The target is the polar-differentiation response regulator DivK from Sphingobacterium.

Target sequence: MNKKIFICEDNIHVLNAIMDVLSVTGAELIAELDSTRALERMLTIRPDVLICDIEMPIVSGSELIRLIRKSEILNNVFVLGISASHNGKEASMLAGANAFIEKPFDICDFMAALPF

Starting nanobody, numbered sequentially along the chain: QVQLVESGGGLVQTGGSLRLSCAASGRTFILYLMGWFRQAPGKEREFVSSINLNSGSTFYANSVKGRFTISRDNAKNTVYLQMNSLKAEDTAVYYCAADISRITTVDDPDYWYYWGQGTQVTVSS

The predicted pose of the binder on its target:
């Protein structure tokens, strides 16, 4: 069984960089550019891991994380928050993230934060 | 935003051939995969074939392998499905799909990001 990683990031270049890093894991990678679609897609896909940018328009990453934690289906998903700001760490951890990485990130630090 | 438009469907006799086309427009540079699904009346949408837009690698459902060929036109953002040796059970609405991610579960329609409106293929005796 391969792990399913759902990556919610509104910047396509950052999203592709994350997917390139994760390609070595053998995980199923699912991309989402639009945070307003994320919850509904996750309820269907049921990922093992969410990688979530905090600064996203309309639905912020911390708001998405709170919604995930209230879900009976998704409340145990491992959540890695990512943000360009240090304030994003506090917001993501308070919302229920398991780990956090500040952008820009080192590949080794990124991989070490995942539950593999 | 990406739009997908299918064409080439129609009525054909058993043993015949059809070629479906799917033209992608809009932000097509973000696409990683394109493929075909089909849905017969009263059935679930099922995977037919896919092509990786970067590598050119192809994948086929067992029910169509050896009869159907997926291909692409690099210059036109267009994917084709050549359907040969058509059978009555190939009758369905054929949908083009496209995706922006490196999914490995290509046969699950829930993983695909963009969808066309579909084109009818009818195979009669």
């Amino acid at each position: 069984m391969n792990k399913k990683i759902f990556i919610c990031e509104d910047n396509i270049h950052v999203l592709n960089a994350i997917m390139d890093v994760l390609s070595v894991t053998g995980a199923e990678l699912i991309a989402e550019l639009d945070s307003t679609r994320a919850l509904e897609r996750m309820l269907t896909i049921r990922p093992d891991v969410l990688i979530c940018d905090i600064e996203m328009p309309i639905v912020s990453g911390s708001e998405l994380i709170r919604l995930i934690r209230k879900s009976e289906i998704l409340n145990n998903v491992f959540v890695l928050g990512i943000s360009a700001s240090h304030n994003g760490k506090e917001a993501s951890m308070l919302a229920g993230a398991n780990a956090f990485i500040e952008k820009p990130f080192d590949i080794c630090d990124f991989m070490a934060a995942l539950p593999f | 935003q990406v739009q997908l438009v299918e064409s080439g469907g129609g009525l054909v006799q058993t043993g015949g051939s059809l070629r479906l086309s799917c033209a992608a427009s809009g932000r097509t540079f973000i696409l990683y995969l394109m493929g075909w699904f089909r849905q017969a009346p009263g059935k679930e949408r099922e995977f037919v074939s896919s092509i990786n837009l970067n590598s050119g690698s192809t994948f086929y459902a067992n029910s169509v392998k050896g009869r159907f060929t997926i291909s692409r036109d690099n210059a036109k953002n267009t994917v084709y499905l050549q359907m040969n040796s058509l059978k009555a059970e190939d009758t369905a609405v054929y949908y083009c799909a496209a995706d922006i991610s490196r999914i490995t579960t290509v046969d699950d329609p829930d993983y695909w990001y963009y969808w066309g409106q579909g084109t009818q293929v009818t195979v009669s005796s």

All structures and outcomes here come from computer prediction, and none from laboratory measurement.

What does I103F+D110E+Y111F do to the nanobody's CDR3? Binder I103 grazes target L29 and I30, D110 rests on target T44, and Y111 hydrogen-bonds to target E28 while touching I30 and I45.

Result: Predicted binding strengthens greatly, making this the running best. F103 lies against target E28, E110 keeps T44, and F111 meets K4 and I45, with a backbone hydrogen bond to R41. Binder D99 gains a salt bridge to target R41, while R102 and T104 add hydrogen bonds to N16 and E28. The phenyl rings may seat the loop better, though no swap is isolated.

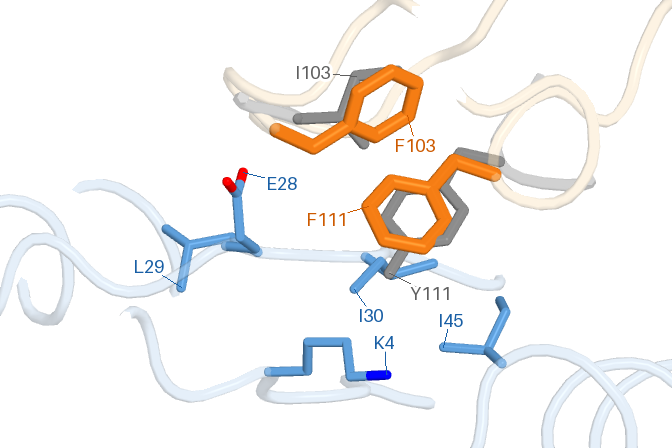
Y111F and I103F near target K4, E28 and I45, with old side chains gray, new ones orange and target residues blue. Here and below, any dashes link polar atoms that lie close in one sampled model; the discussion ignores those that don't recur across predictions.

How does R102Y+F103Y+F111L compare? Binder R102 pairs with target D20, hydrogen-bonds to N16 and the L29 backbone, and touches M19. Both phenylalanines sit as just described.

Result: It ranks far worse, with no reliable placement on the target. Tyrosine cannot form arginine's salt bridge, one plausible cause.

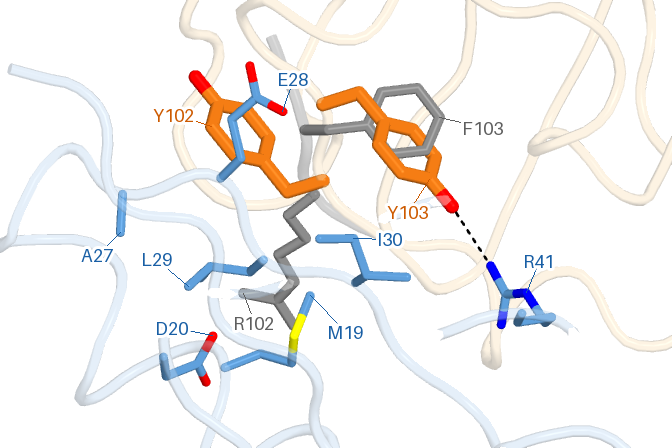
R102Y and F103Y with target M19, D20 and E28.

What about F103M+F111Q, replacing the rings that rest on target E28 and on K4 and I45?

Result: The predicted effect is strongly negative, and the binding position becomes uncertain. Flexible side chains may cover these surfaces less well than flat rings.

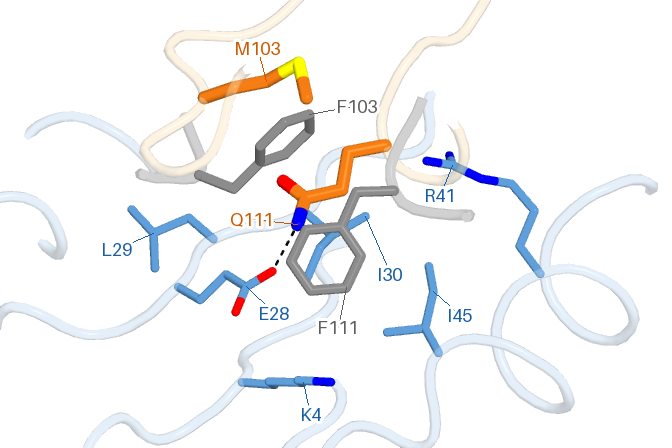
F111Q and F103M with target K4, E28 and I45.

Does I30L+D99E matter? Binder I30, in CDR1, touches target helix residue I12, and D99 pairs with target R41.

Result: The ranking is essentially unchanged, and the running best stays. Both contacts survive, probably because greasiness and charge are conserved. Binder Q1 gains a hydrogen bond to target R37, while F111 loses I45.

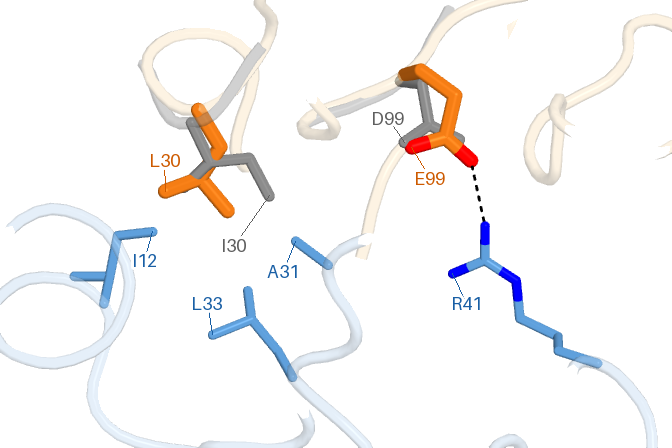
I30L and D99E with target I12 and R41.

What follows from I100W+R102F? Binder I100 nestles against target A31 and L33, and R102 holds target D20.

Result: This is predicted to impair binding severely, leaving no dependable complex. Tryptophan may crowd its site, and phenylalanine has no charge to offer D20.

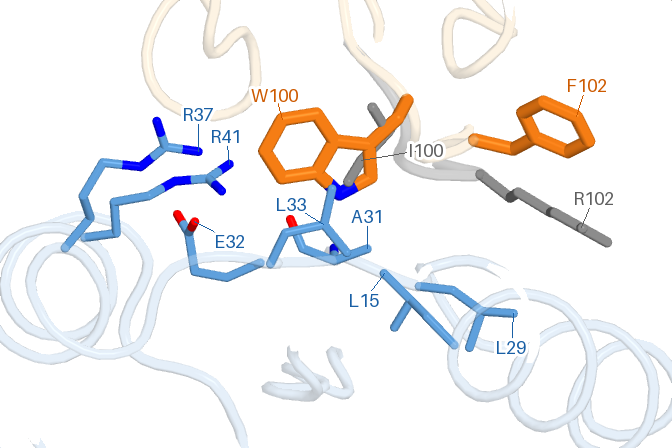
I100W and R102F, overlaid on the earlier pose, with target L29, A31 and L33.

How does I30V+D99E+Y113H fare? Besides the contacts with target I12 and R41, it involves CDR3's Y113, which leans on target R37 and R41 and hydrogen-bonds to R37.

Result: The variant ranks much worse and has no trustworthy pose. Since D99E was tolerated alongside I30L, suspicion falls on the smaller valine or histidine.

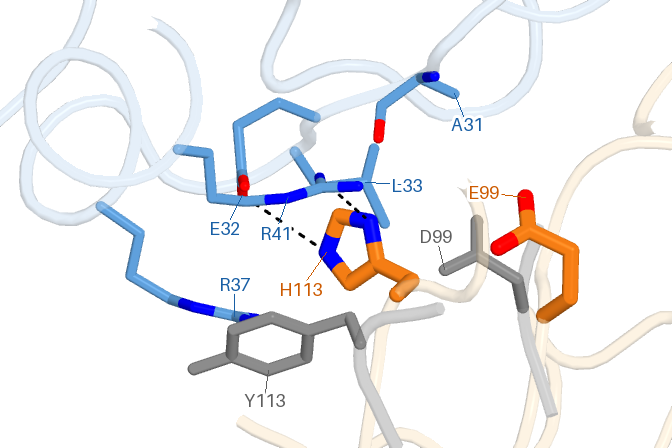
Y113H and D99E with target R37 and R41.

What happens with S101V+F103P? Binder S101 touches target I30 and hydrogen-bonds to the A31 backbone, while F103 covers target E28.

Result: Predicted binding weakens sharply, with no credible docking. Valine lacks serine's hydroxyl, and proline may distort the loop where it follows the target strand.

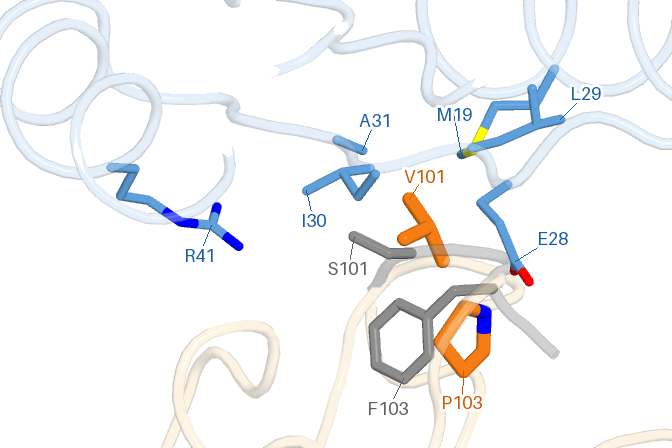
S101V and F103P, overlaid on the earlier pose, with target E28, I30 and A31.

Can bulk move along the loop, as in I100A+S101L? These neighbours contact target I30, A31 and L33.

Result: It is predicted to bind far worse, and its placement is unresolved. Alanine probably leaves L33 uncovered, while leucine may be too large for serine's spot.

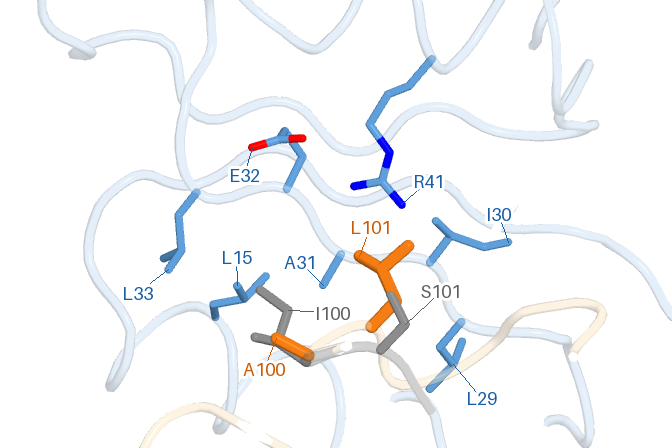
S101L and I100A, overlaid on the earlier pose, with target I30, A31 and L33.

What of F29I+T104I+T105S? Binder F29, in CDR1, only brushes target I12, while both CDR3 threonines hydrogen-bond to target E28 through backbone and side chain.

Result: The ranking falls a long way. Binder I29 has no lasting contact, I104 merely skims target N2 and E28, and S105 bonds to E28 without its backbone. D99 also loses target R41. Weakened hydrogen bonding around the E28 carboxylate is a likely cause.

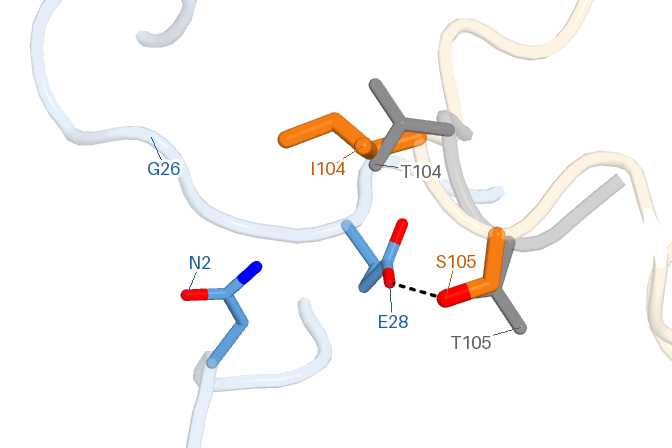
T104I and T105S with target N2 and E28.

Where does I30V+Y114R lead? Binder I30 sits against target I12, and Y114, at the end of CDR3, just reaches target R37.

Result: Predicted binding is much poorer, with no settled pose. Valine may be too short for I12, or the new arginine may repel R37.

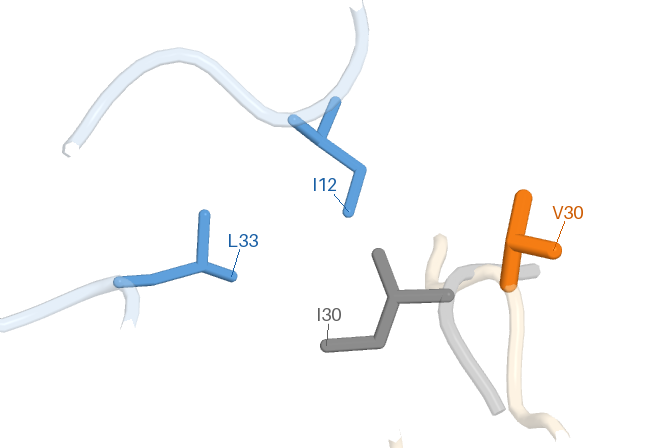
I30V, overlaid on the earlier pose, with target I12 and L33.

And F29S+F103I+F111L? The three binder rings lie, respectively, near target I12, on E28, and against K4 and I45.

Result: This ranks worse. Binder S29 has no persistent contact, I103 only grazes the target strand, and L111 touches target I30 and I45 but loses K4 and R41. Y113 gains target E32, while D99 loses its salt bridge. The aliphatic replacements seem to fill the CDR3 sites less well.

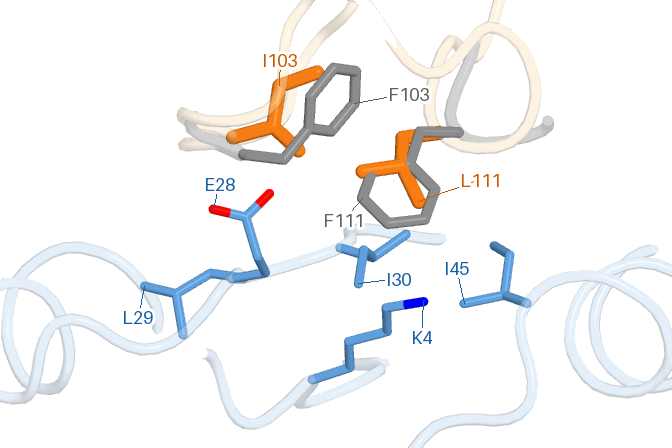
F111L and F103I with target K4, E28, I30 and I45.

What does R102K+F111S+Y113H bring? The original residues engage target N16 and D20, K4 and I45, and R37 and R41, respectively.

Result: The predicted effect is heavily negative, and no convincing complex forms. Lysine keeps the charge but lacks arginine's branched hydrogen-bonding tip, though shrinking the two aromatics could equally be responsible.

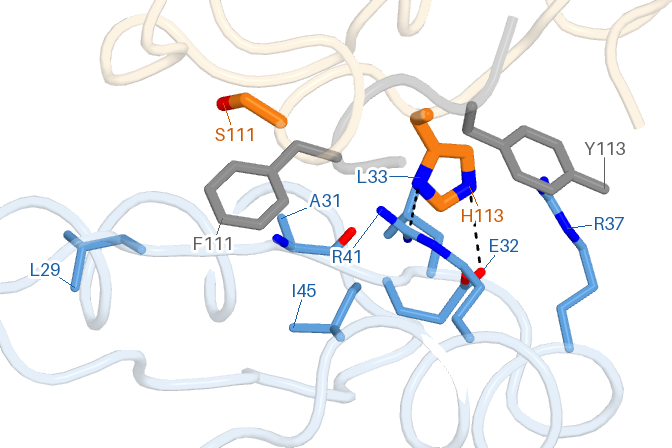
Y113H and F111S with target R37, R41 and I45.

How about D99Y+R102Q, which neutralizes the binder's partners for target R41 and D20?

Result: It ranks far lower and cannot be placed with confidence. Losing charge pairing is a reasonable explanation, although tyrosine's bulk may contribute.

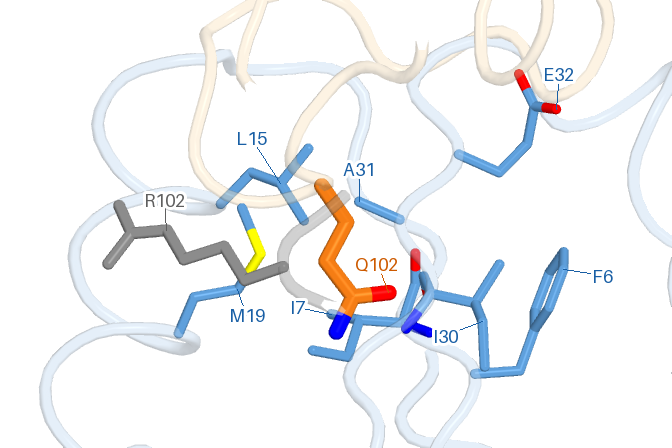
R102Q, overlaid on the earlier pose, with target L15, M19 and I30.

Does F29D+D108N make a difference? Binder F29 makes glancing contact with target I12, and CDR3's D108 has no stable partner.

Result: It is predicted to improve binding and becomes the running best. Neither new residue touches the target consistently, although binder F111 adds target I30. The contacts do not clearly explain the gain.

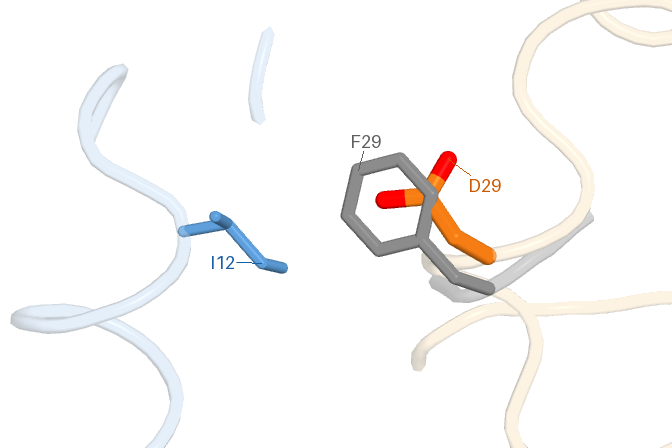
F29D with target I12.

What comes of T105S+Y114N? Binder T105 hydrogen-bonds to target E28, and Y114 lightly touches target R37.

Result: The variant ranks better and takes over as the running best. S105 keeps the backbone and side-chain bonds to E28, N114 makes no regular contact, and D99 loses target R41. These contacts leave the gain unexplained, but serine's tolerance here points to T104I in the earlier F29I+T104I+T105S loss.

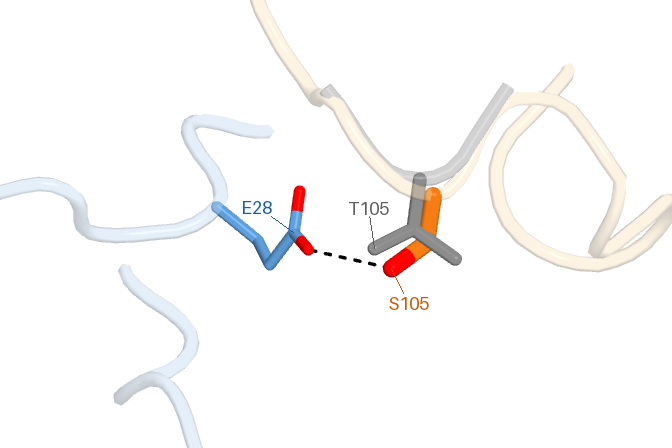
T105S with target E28.

What is the effect of S101N+F111L? Binder S101 bonds to the target A31 backbone, and F111 now spans target K4, E28, I30 and I45.

Result: This is predicted to weaken binding greatly. N101 shifts to target M19 and the L29 backbone, while R102 loses N16, M19 and L29. L111 retains only target I30, and Y113's added contacts with E32 and R37 do not compensate. Asparagine may displace its arginine neighbour, and leucine covers less than the ring.

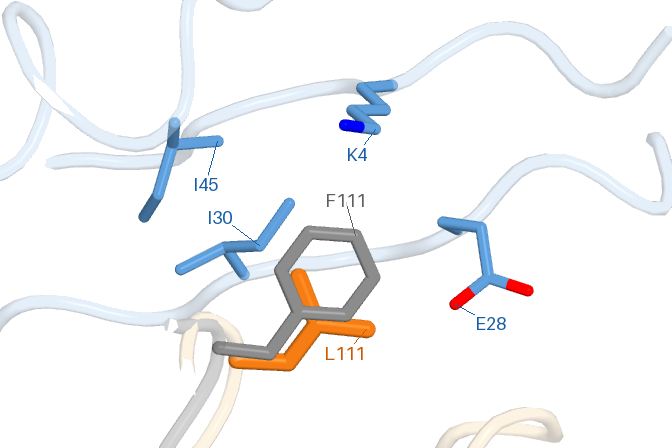
F111L with target K4, E28, I30 and I45.

The best design overall carries F29D+I103F+T105S+D108N+D110E+Y111F+Y114N. It has a confidently modelled interface and is predicted to bind far better than the starting nanobody.

Final sequence: QVQLVESGGGLVQTGGSLRLSCAASGRTDILYLMGWFRQAPGKEREFVSSINLNSGSTFYANSVKGRFTISRDNAKNTVYLQMNSLKAEDTAVYYCAADISRFTSVDNPEFWYNWGQGTQVTVSS

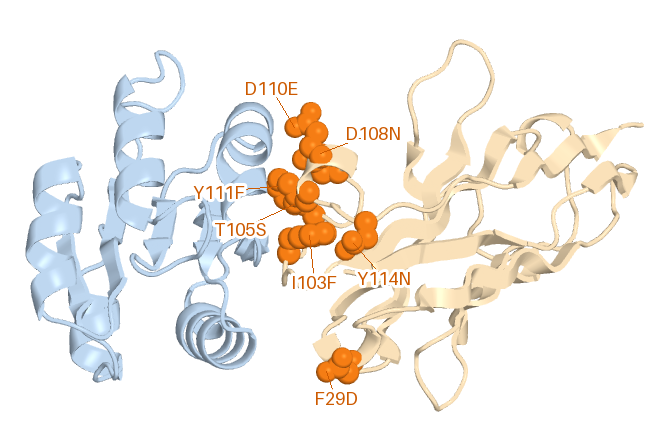
The whole final complex, with the target pale blue, the binder pale orange and side chains that differ from the start as orange spheres.

The predictions favor a CDR3 that follows the target strand from E28 to A31, though with swaps always combined, individual preferences remain inferences. On the binder, they favor isoleucine at 100 for target A31 and L33, a small serine at 101 for the A31 backbone, and arginine at 102 for N16, M19 and D20. Target E28 suits phenylalanine at 103 and hydroxyl side chains at 104 and 105. Phenylalanine at 111 covers target K4, I30 and I45, tyrosine at 113 meets R37 and R41, and isoleucine or leucine at 30 serves I12. Binder positions 29, 108 and 114 accept polar residues, and the D99 salt bridge appears dispensable.

The predictions argue against replacing binder R102, enlarging S101, removing the rings at 103 and 111, stripping the hydroxyl from 104, or shrinking positions 30, 100 and 113.